Mutations in a minibinder against S100-B

The target is protein S100-B: MSELEKAMVALIDVFHQYSGREGDKHKLKKSELKELINNELSHFLEEIKEQEVVDKVMETLDNDGDGECDFQEFMAFVAMVTTACHEFFEHE

The starting binder, 86 residues long, is: MEEEIRELERLIEEVANLELTLEEALAKRRRFRRVARRLTAKIKRRAREQPDAEVPRLMRRIIKLRMYFMVKFTLQMRRIRRRLAQ

Folding the sequences together gives this model.
């Protein structure tokens, strides 16, 4: 498997580790998203403590308004964070 | 660095809470990007001259601020689009 393919599998695996805990195992609840961010992205993001921040991230991602995040919406979130990291590491 | 951090936080709050025209939102995004670049340059300079535990903490903080701005800016653009569709 290529490095890109390995990264894609890792993203799928991490999503399911957190989405499989309660309810619809194909979607992330706000609490699961908060845990995912704080556990898996701790080297890129300062810990998110405020519930308001989690609510606003979810509002951005939750296109169907059910308060949960499906895999496609999770990938949109990963793109936001990855873009922010990329912008930091660009030479200026 | 405290000045830049406060300015970035203010811009995030403004985009989150004010009713903005498209032009005003874009102007705030341009300013956010300018201030964030200046802060990034200061963090990178510190990493070269006085690498300490604050450097990775500041890096994580500015990445989080950029993410927050993107979130709030996206929501503002949705509000602008909705107003224009009425």
């Amino acid at each position: 498997m290529s490095e890109l393919e390995k990264a894609m599998v890792a993203l799928i695996d991490v999503f399911h580790q957190y989405s499989g805990r309660e309810g619809d195992k194909h979607k992330l609840k706000k609490s699961e998203l908060k845990e995912l961010i704080n556990n898996e992205l701790s080297h890129f993001l300062e810990e998110i403590k405020e519930q308001e921040v989690v609510d606003k991230v979810m509002e951005t991602l939750d296109n169907d308004g059910d308060g949960e995040c499906d895999f496609q919406e999770f990938m949109a979130f990963v793109a936001m964070v990855t873009t922010a990291c990329h912008e930091f590491f660009e030479h200026e | 660095m405290e000045e830049e951090i406060r300015e970035l936080e203010r811009l995030i709050e403004e985009v989150a809470n004010l009713e903005l025209t498209l032009e005003e939102a874009l102007a705030k995004r341009r300013r956010f990007r300018r201030v964030a670049r200046r802060l990034t340059a200061k963090i990178k300079r510190r990493a070269r001259e006085q690498p300490d535990a604050e450097v990775p903490r500041l890096m994580r903080r500015i990445i989080k601020l950029r993410m927050y701005f993107m979130v709030k800016f996206t929501l503002q653009m949705r509000r602008i689009r909705r107003r224009l569709a009425q």

The site on the target combines hydrophobic helix residues, including Val57, Phe77, Met80, Val81, Ala84 and Phe88, with a loop that carries His43, Phe44, Leu45 and Glu46. The target's Lys56, Glu59, Thr60 and Glu87 add charged and polar groups. The binder lays its third helix along this surface, while its second helix reaches the target's Phe88.

All structures and outcomes here are computed predictions, and none comes from an assay. Each mutant is made from and compared with the template, meaning the best design so far.

Q: Is the I63V mutant worth synthesizing if my goal is tighter binding?

A: Probably not; predicted binding looks unchanged, and the template stays. Ile63, on the binder's third helix, rests against the target's Phe44, Ala84, Cys85 and Phe88. Valine is one carbon smaller but also hydrophobic and branched next to the backbone, which may make it an adequate substitute. The mutant has no reliable pose to confirm this.

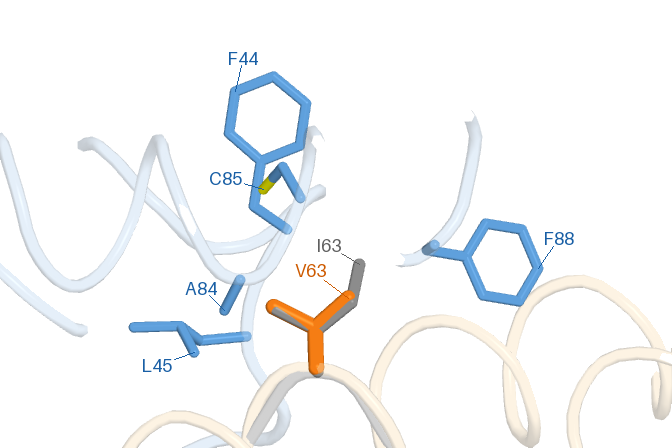
I63V is shown with the old side chain in gray, the new one in orange, and the target's Phe44, Ala84, Cys85 and Phe88 in blue. Each close-up shows one of several predicted models, with close polar atoms joined by dashes; the discussion ignores those that don't recur across predictions.

Q: What do R37S and I63L together mean for target engagement?

A: Weaker engagement is predicted, so neither is kept. The binder's Arg37, on the second helix, has no consistent contact with the target. Leucine at 63 branches farther out than isoleucine and might fit the hydrophobic patch less well. However, the mutant's placement is uncertain, and the loss could come from either mutation.

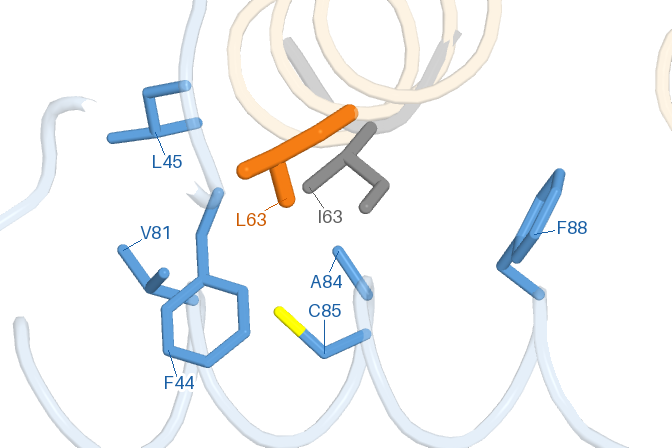
I63L is overlaid on the template's pose, beside the target's Phe44, Ala84, Cys85 and Phe88.

Q: Does the mutant with R37S and R60L hold on to the target more tightly?

A: Seemingly not; its predicted grip loosens, and the template stands. The binder's Arg60, on the third helix, lies along the target's His43, Phe44 and Leu45. Leucine gives up arginine's reach and polar tip, while serine at 37 may make the second helix less stable. Without a dependable pose or either mutation tested alone, the cause stays open.

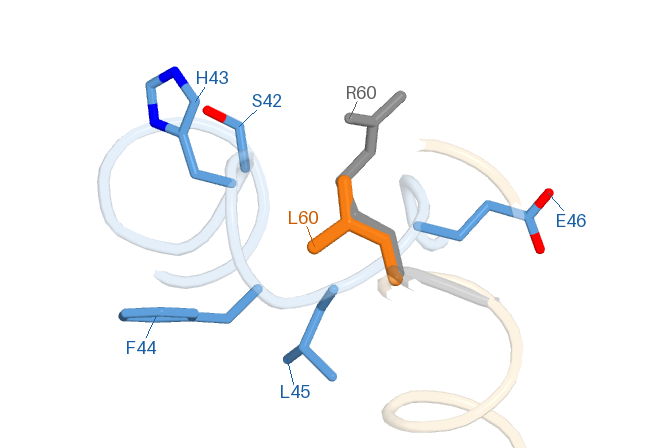
R60L is overlaid on the template's pose, next to the target loop from Ser42 to Glu46.

Q: Is binding to the target lower or higher after M70I?

A: Lower, by prediction, so methionine stays. Met70, on the binder's third helix, touches the target's Met80 and Ala84. A flexible, unbranched side chain may settle there more easily than the stiffer isoleucine, though the mutant cannot be placed well enough to tell.

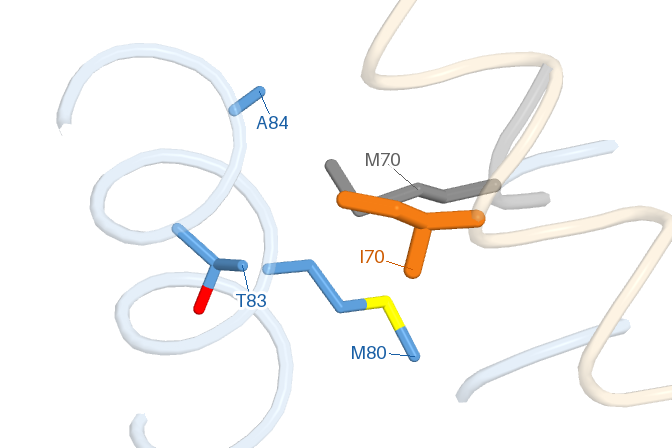
M70I appears with the target's Met80, Thr83 and Ala84.

Q: Is the R78P mutant going to bind the target worse?

A: Yes, it is predicted to bind worse and is set aside. The binder's Arg78 forms a hydrogen bond to the backbone of the target's Thr60. Proline cannot donate that bond and tends to disrupt helices, so it may also distort the third helix. No trustworthy pose is available to distinguish these effects.

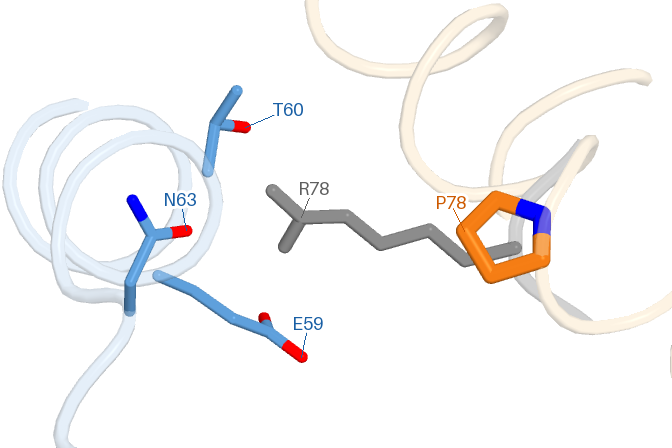
R78P is overlaid on the template's pose, near the target's Glu59, Thr60 and Asn63.

Q: If I want tighter binding, is the K72E mutant worth making?

A: Yes, likely worth it, as predicted binding improves. Lys72, on the binder's third helix, sits against the target's Lys56, bringing like charges together. Glutamate keeps the contact and forms a salt bridge, so the gain plausibly comes from turning repulsion into attraction. Elsewhere, the binder's Ile63 picks up the target's Leu45, its Val71 and Leu75 reach the target's Thr60, and its Met70 leaves the target's Ala84. This mutant becomes the template.

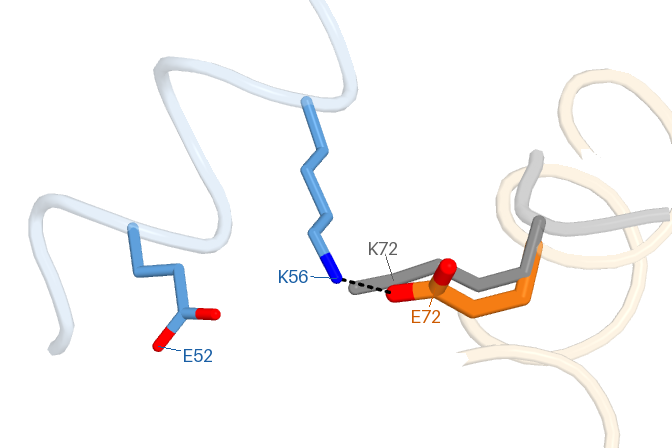
K72E appears with the target's Glu52 and Lys56.

Q: What is the consequence of R60W for target engagement?

A: Engagement is expected to weaken, and the mutation is dropped. In this template, the binder's Arg60 runs along the target loop from His43 to Glu46. Tryptophan's rigid ring may follow that loop less readily than a flexible polar chain, but the mutant's own contacts are too uncertain to read.

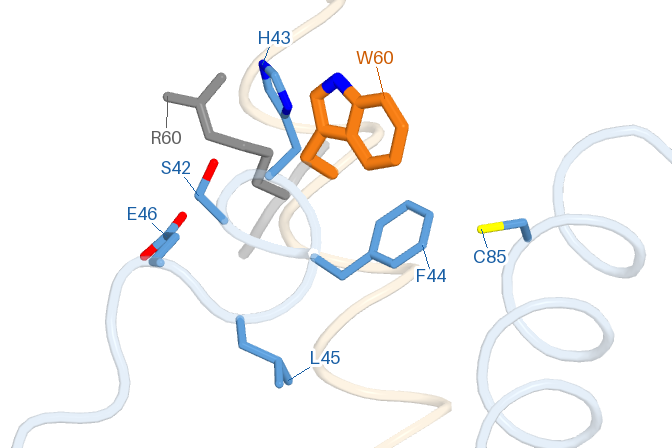
R60W is shown with the target's Ser42 to Glu46 and Cys85.

Q: Does the mutant with K64T and M67F grip the target more tightly?

A: Seemingly yes, and the predicted gain is large. Both positions lie on the binder's third helix. Lys64 has a salt bridge to the target's Glu46 and a hydrogen bond to the backbone of its Glu47; Thr64 instead bonds to the backbone of Glu46 and still touches that residue. The binder's Met67 meets the target's Leu45, Phe77 and Met80, and Phe67 extends this to Val57 and Val81.

Fuller filling of this hydrophobic pocket may help, as may the new hydrogen bond, but neither mutation can be credited alone. The gain comes despite some lost packing at the binder's Arg61, Ile63 and Val71. Both mutations join K72E in the template.

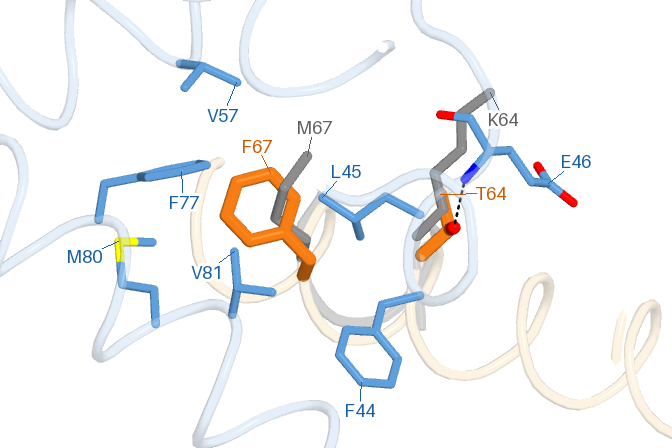
K64T and M67F appear with the target's Leu45, Glu46, Val57, Phe77, Met80 and Val81.

Q: Does R60E leave binding lower or higher?

A: Modelled binding is lower, so arginine stays. The binder's Arg60 now rests on the target's His43 and Phe44, whereas glutamate shifts to Leu45 and Glu46. That places one acidic side chain against another, a likely source of repulsion. The binder's Val71 also loses touch with the target's Val57.

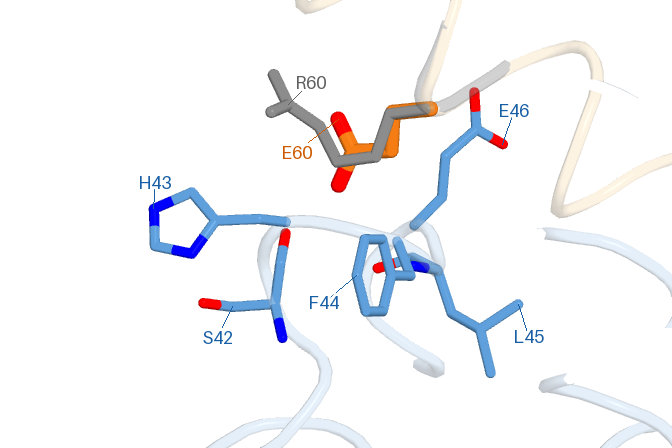
R60E is shown beside the target loop from Ser42 to Glu46.

Q: Is R60W, made on the current template, going to bind the target worse?

A: Yes, far worse in the prediction, and it is not kept. Tryptophan touches the target's His43 and Phe44 just as arginine does, but the binder's Ile63 loses its contact with the target's Phe44. The bulky ring may disturb neighboring packing, although the contacts alone hardly explain so large a drop.

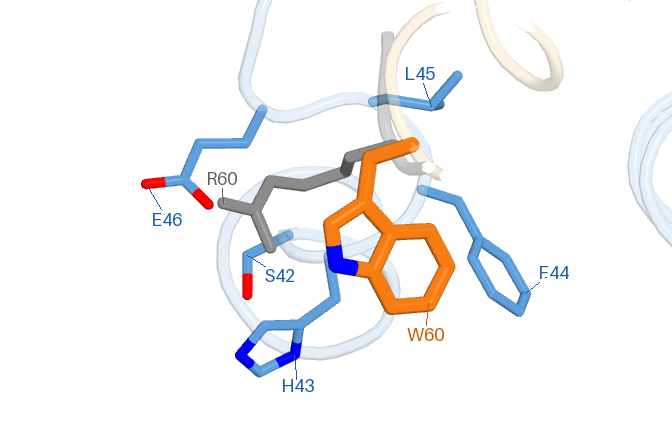
R60W appears with the target's His43, Phe44 and adjoining loop residues.

Q: Is the L75Q mutant worth synthesizing for tighter binding?

A: Probably not; computed binding is about the same, so the template keeps leucine. Leu75, on the binder's third helix, leans on the target's Lys56 and Glu59. Glutamine instead forms hydrogen bonds to the target's Thr60 and the backbone of its Lys56. On this polar stretch, packing and hydrogen bonding seem to be an even trade.

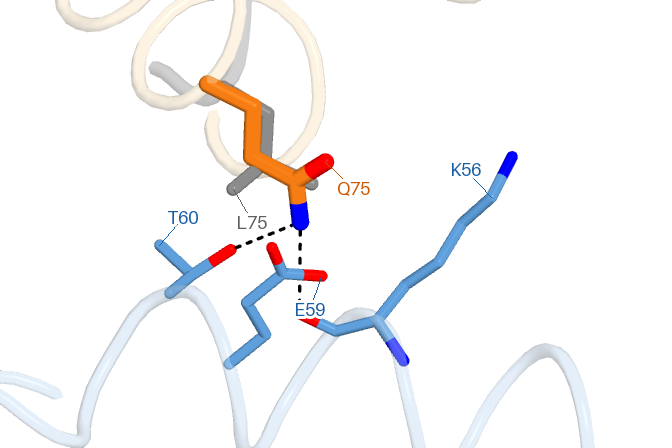
L75Q is shown with the target's Lys56, Glu59 and Thr60.

Q: How do I63E and L75V together affect target engagement?

A: Much weaker engagement is predicted, and both are discarded. The binder's Ile63 nestles among the target's Phe44, Ala84, Cys85 and Phe88, of which glutamate retains only Cys85. The binder's shorter Val75 merely grazes the target's Lys56, Glu59 and Thr60. Elsewhere, binder Met70 regains target Ala84 and binder Arg78 bonds to target Asn63, but binder Arg79 nears the like charge of target Lys56. A charge in the hydrophobic patch is a likely cause, though the pair does not isolate it.

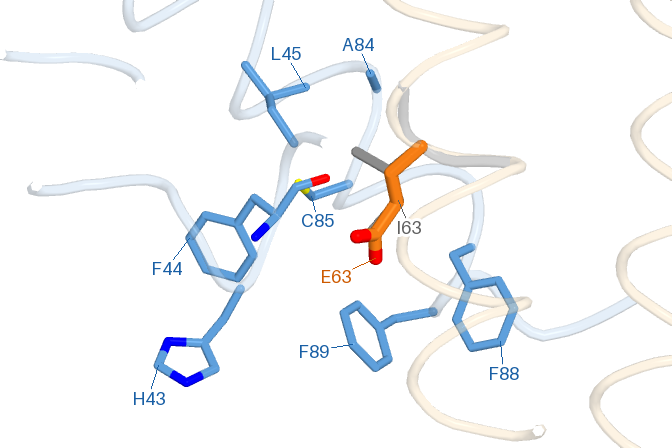
I63E appears with the target's Phe44, Ala84, Cys85 and Phe88.

Q: Does the M59L mutant hold the target more tightly?

A: Seemingly not; its predicted grip stays similar, and the template is unchanged. At position 59 of the binder's third helix, methionine and leucine both lie against the target's Phe88. Either hydrophobic side chain appears able to cover that part of the ring.

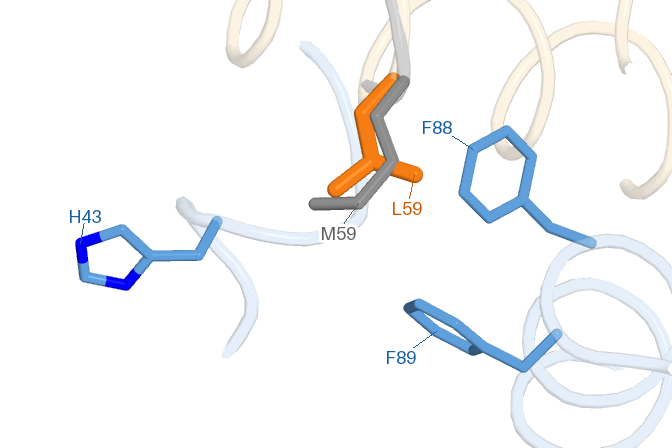
M59L is shown with the target's His43, Phe88 and Phe89.

Q: Is binding lower or higher after I62T?

A: Higher, by prediction, and I62T enters the template. Ile62, on the binder's third helix, contacts the target's Phe88, and so does threonine. A smaller, more polar side chain might suit this spot, but the unchanged contacts do not explain the gain.

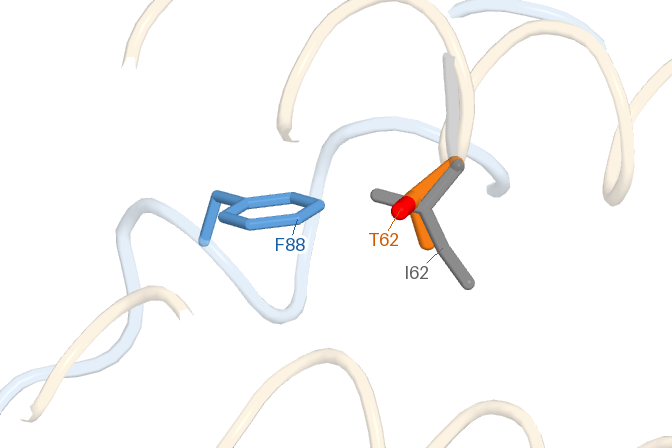
I62T appears beside the target's Phe88.

Q: Is the R60Q mutant going to bind the target worse?

A: No, it is expected to bind about equally, and arginine remains. The binder's Arg60 here forms a hydrogen bond to the backbone of the target's Ser42 and lies along His43 to Glu46. Glutamine bonds to the target backbone at Ser42 and Leu45 while touching Leu45 and Glu46. This suggests that a flexible hydrogen bond donor can serve the loop without a positive charge.

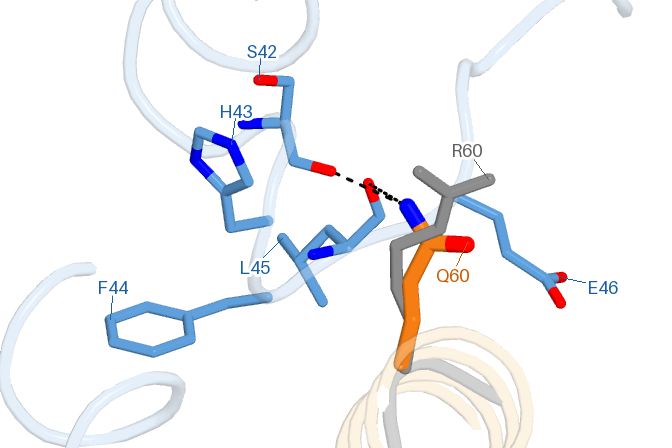
R60Q is shown with the target loop from Ser42 to Glu46.

Q: Is the F67L mutant worth making if my goal is tighter binding?

A: Probably not; predicted binding looks unchanged, so phenylalanine stays. Leucine keeps the contacts with the target's Leu45, Phe77, Met80 and Val81 but misses Val57, and the binder's Arg60 slips off the target's Leu45 and Glu46. Neither an aromatic ring nor the reach to Val57 seems essential in this pocket.

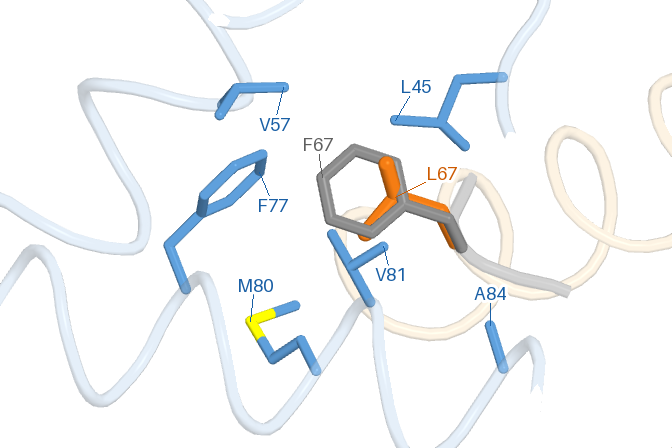
F67L appears with the target's Leu45, Val57, Phe77, Met80 and Val81.

The best design overall carries I62T, K64T, M67F and K72E. It is predicted to bind far better than the starting binder, and its interface is modelled with confidence.

Its sequence is: MEEEIRELERLIEEVANLELTLEEALAKRRRFRRVARRLTAKIKRRAREQPDAEVPRLMRRTITLRFYFMVEFTLQMRRIRRRLAQ

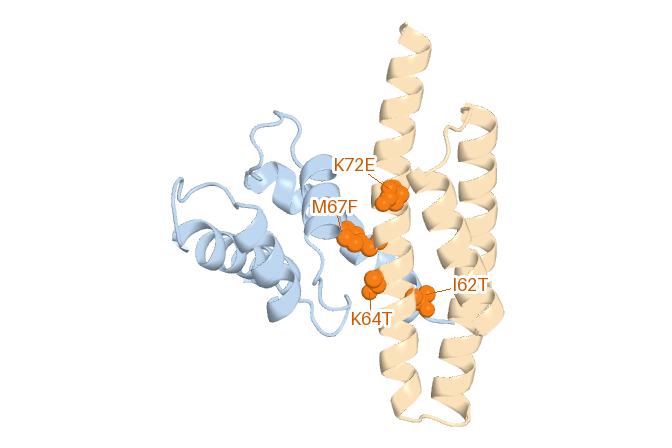
The whole final complex shows the target in pale blue and the binder in pale orange, with side chains that differ from the start as orange spheres.

Against this target, the predictions favor a helix with a hydrophobic center and polar flanks. Binder position 63 suits isoleucine or, seemingly, valine against the target's Phe44 and Phe88. Position 67 suits phenylalanine or leucine in the pocket around the target's Phe77 and Val81, and position 70 does better with methionine than isoleucine. The target's Phe88 is also covered by methionine or leucine at binder position 59, threonine at 62, and Thr40, Ile43 and Lys44 of the second helix.

On the flanks, the predictions favor glutamate at binder position 72 opposite the target's Lys56, and arginine or glutamine at 60 along the target loop. Threonine at 64 is favored as introduced with M67F, and position 75 accepts leucine or glutamine. The binder's Arg66 and Arg78 supply a salt bridge to the target's Glu87 and hydrogen bonds to its backbone, respectively. The predictions argue against tryptophan or glutamate at 60, lysine at 72 and proline at 78, and, on the evidence of a paired mutation, against a negative charge at 63.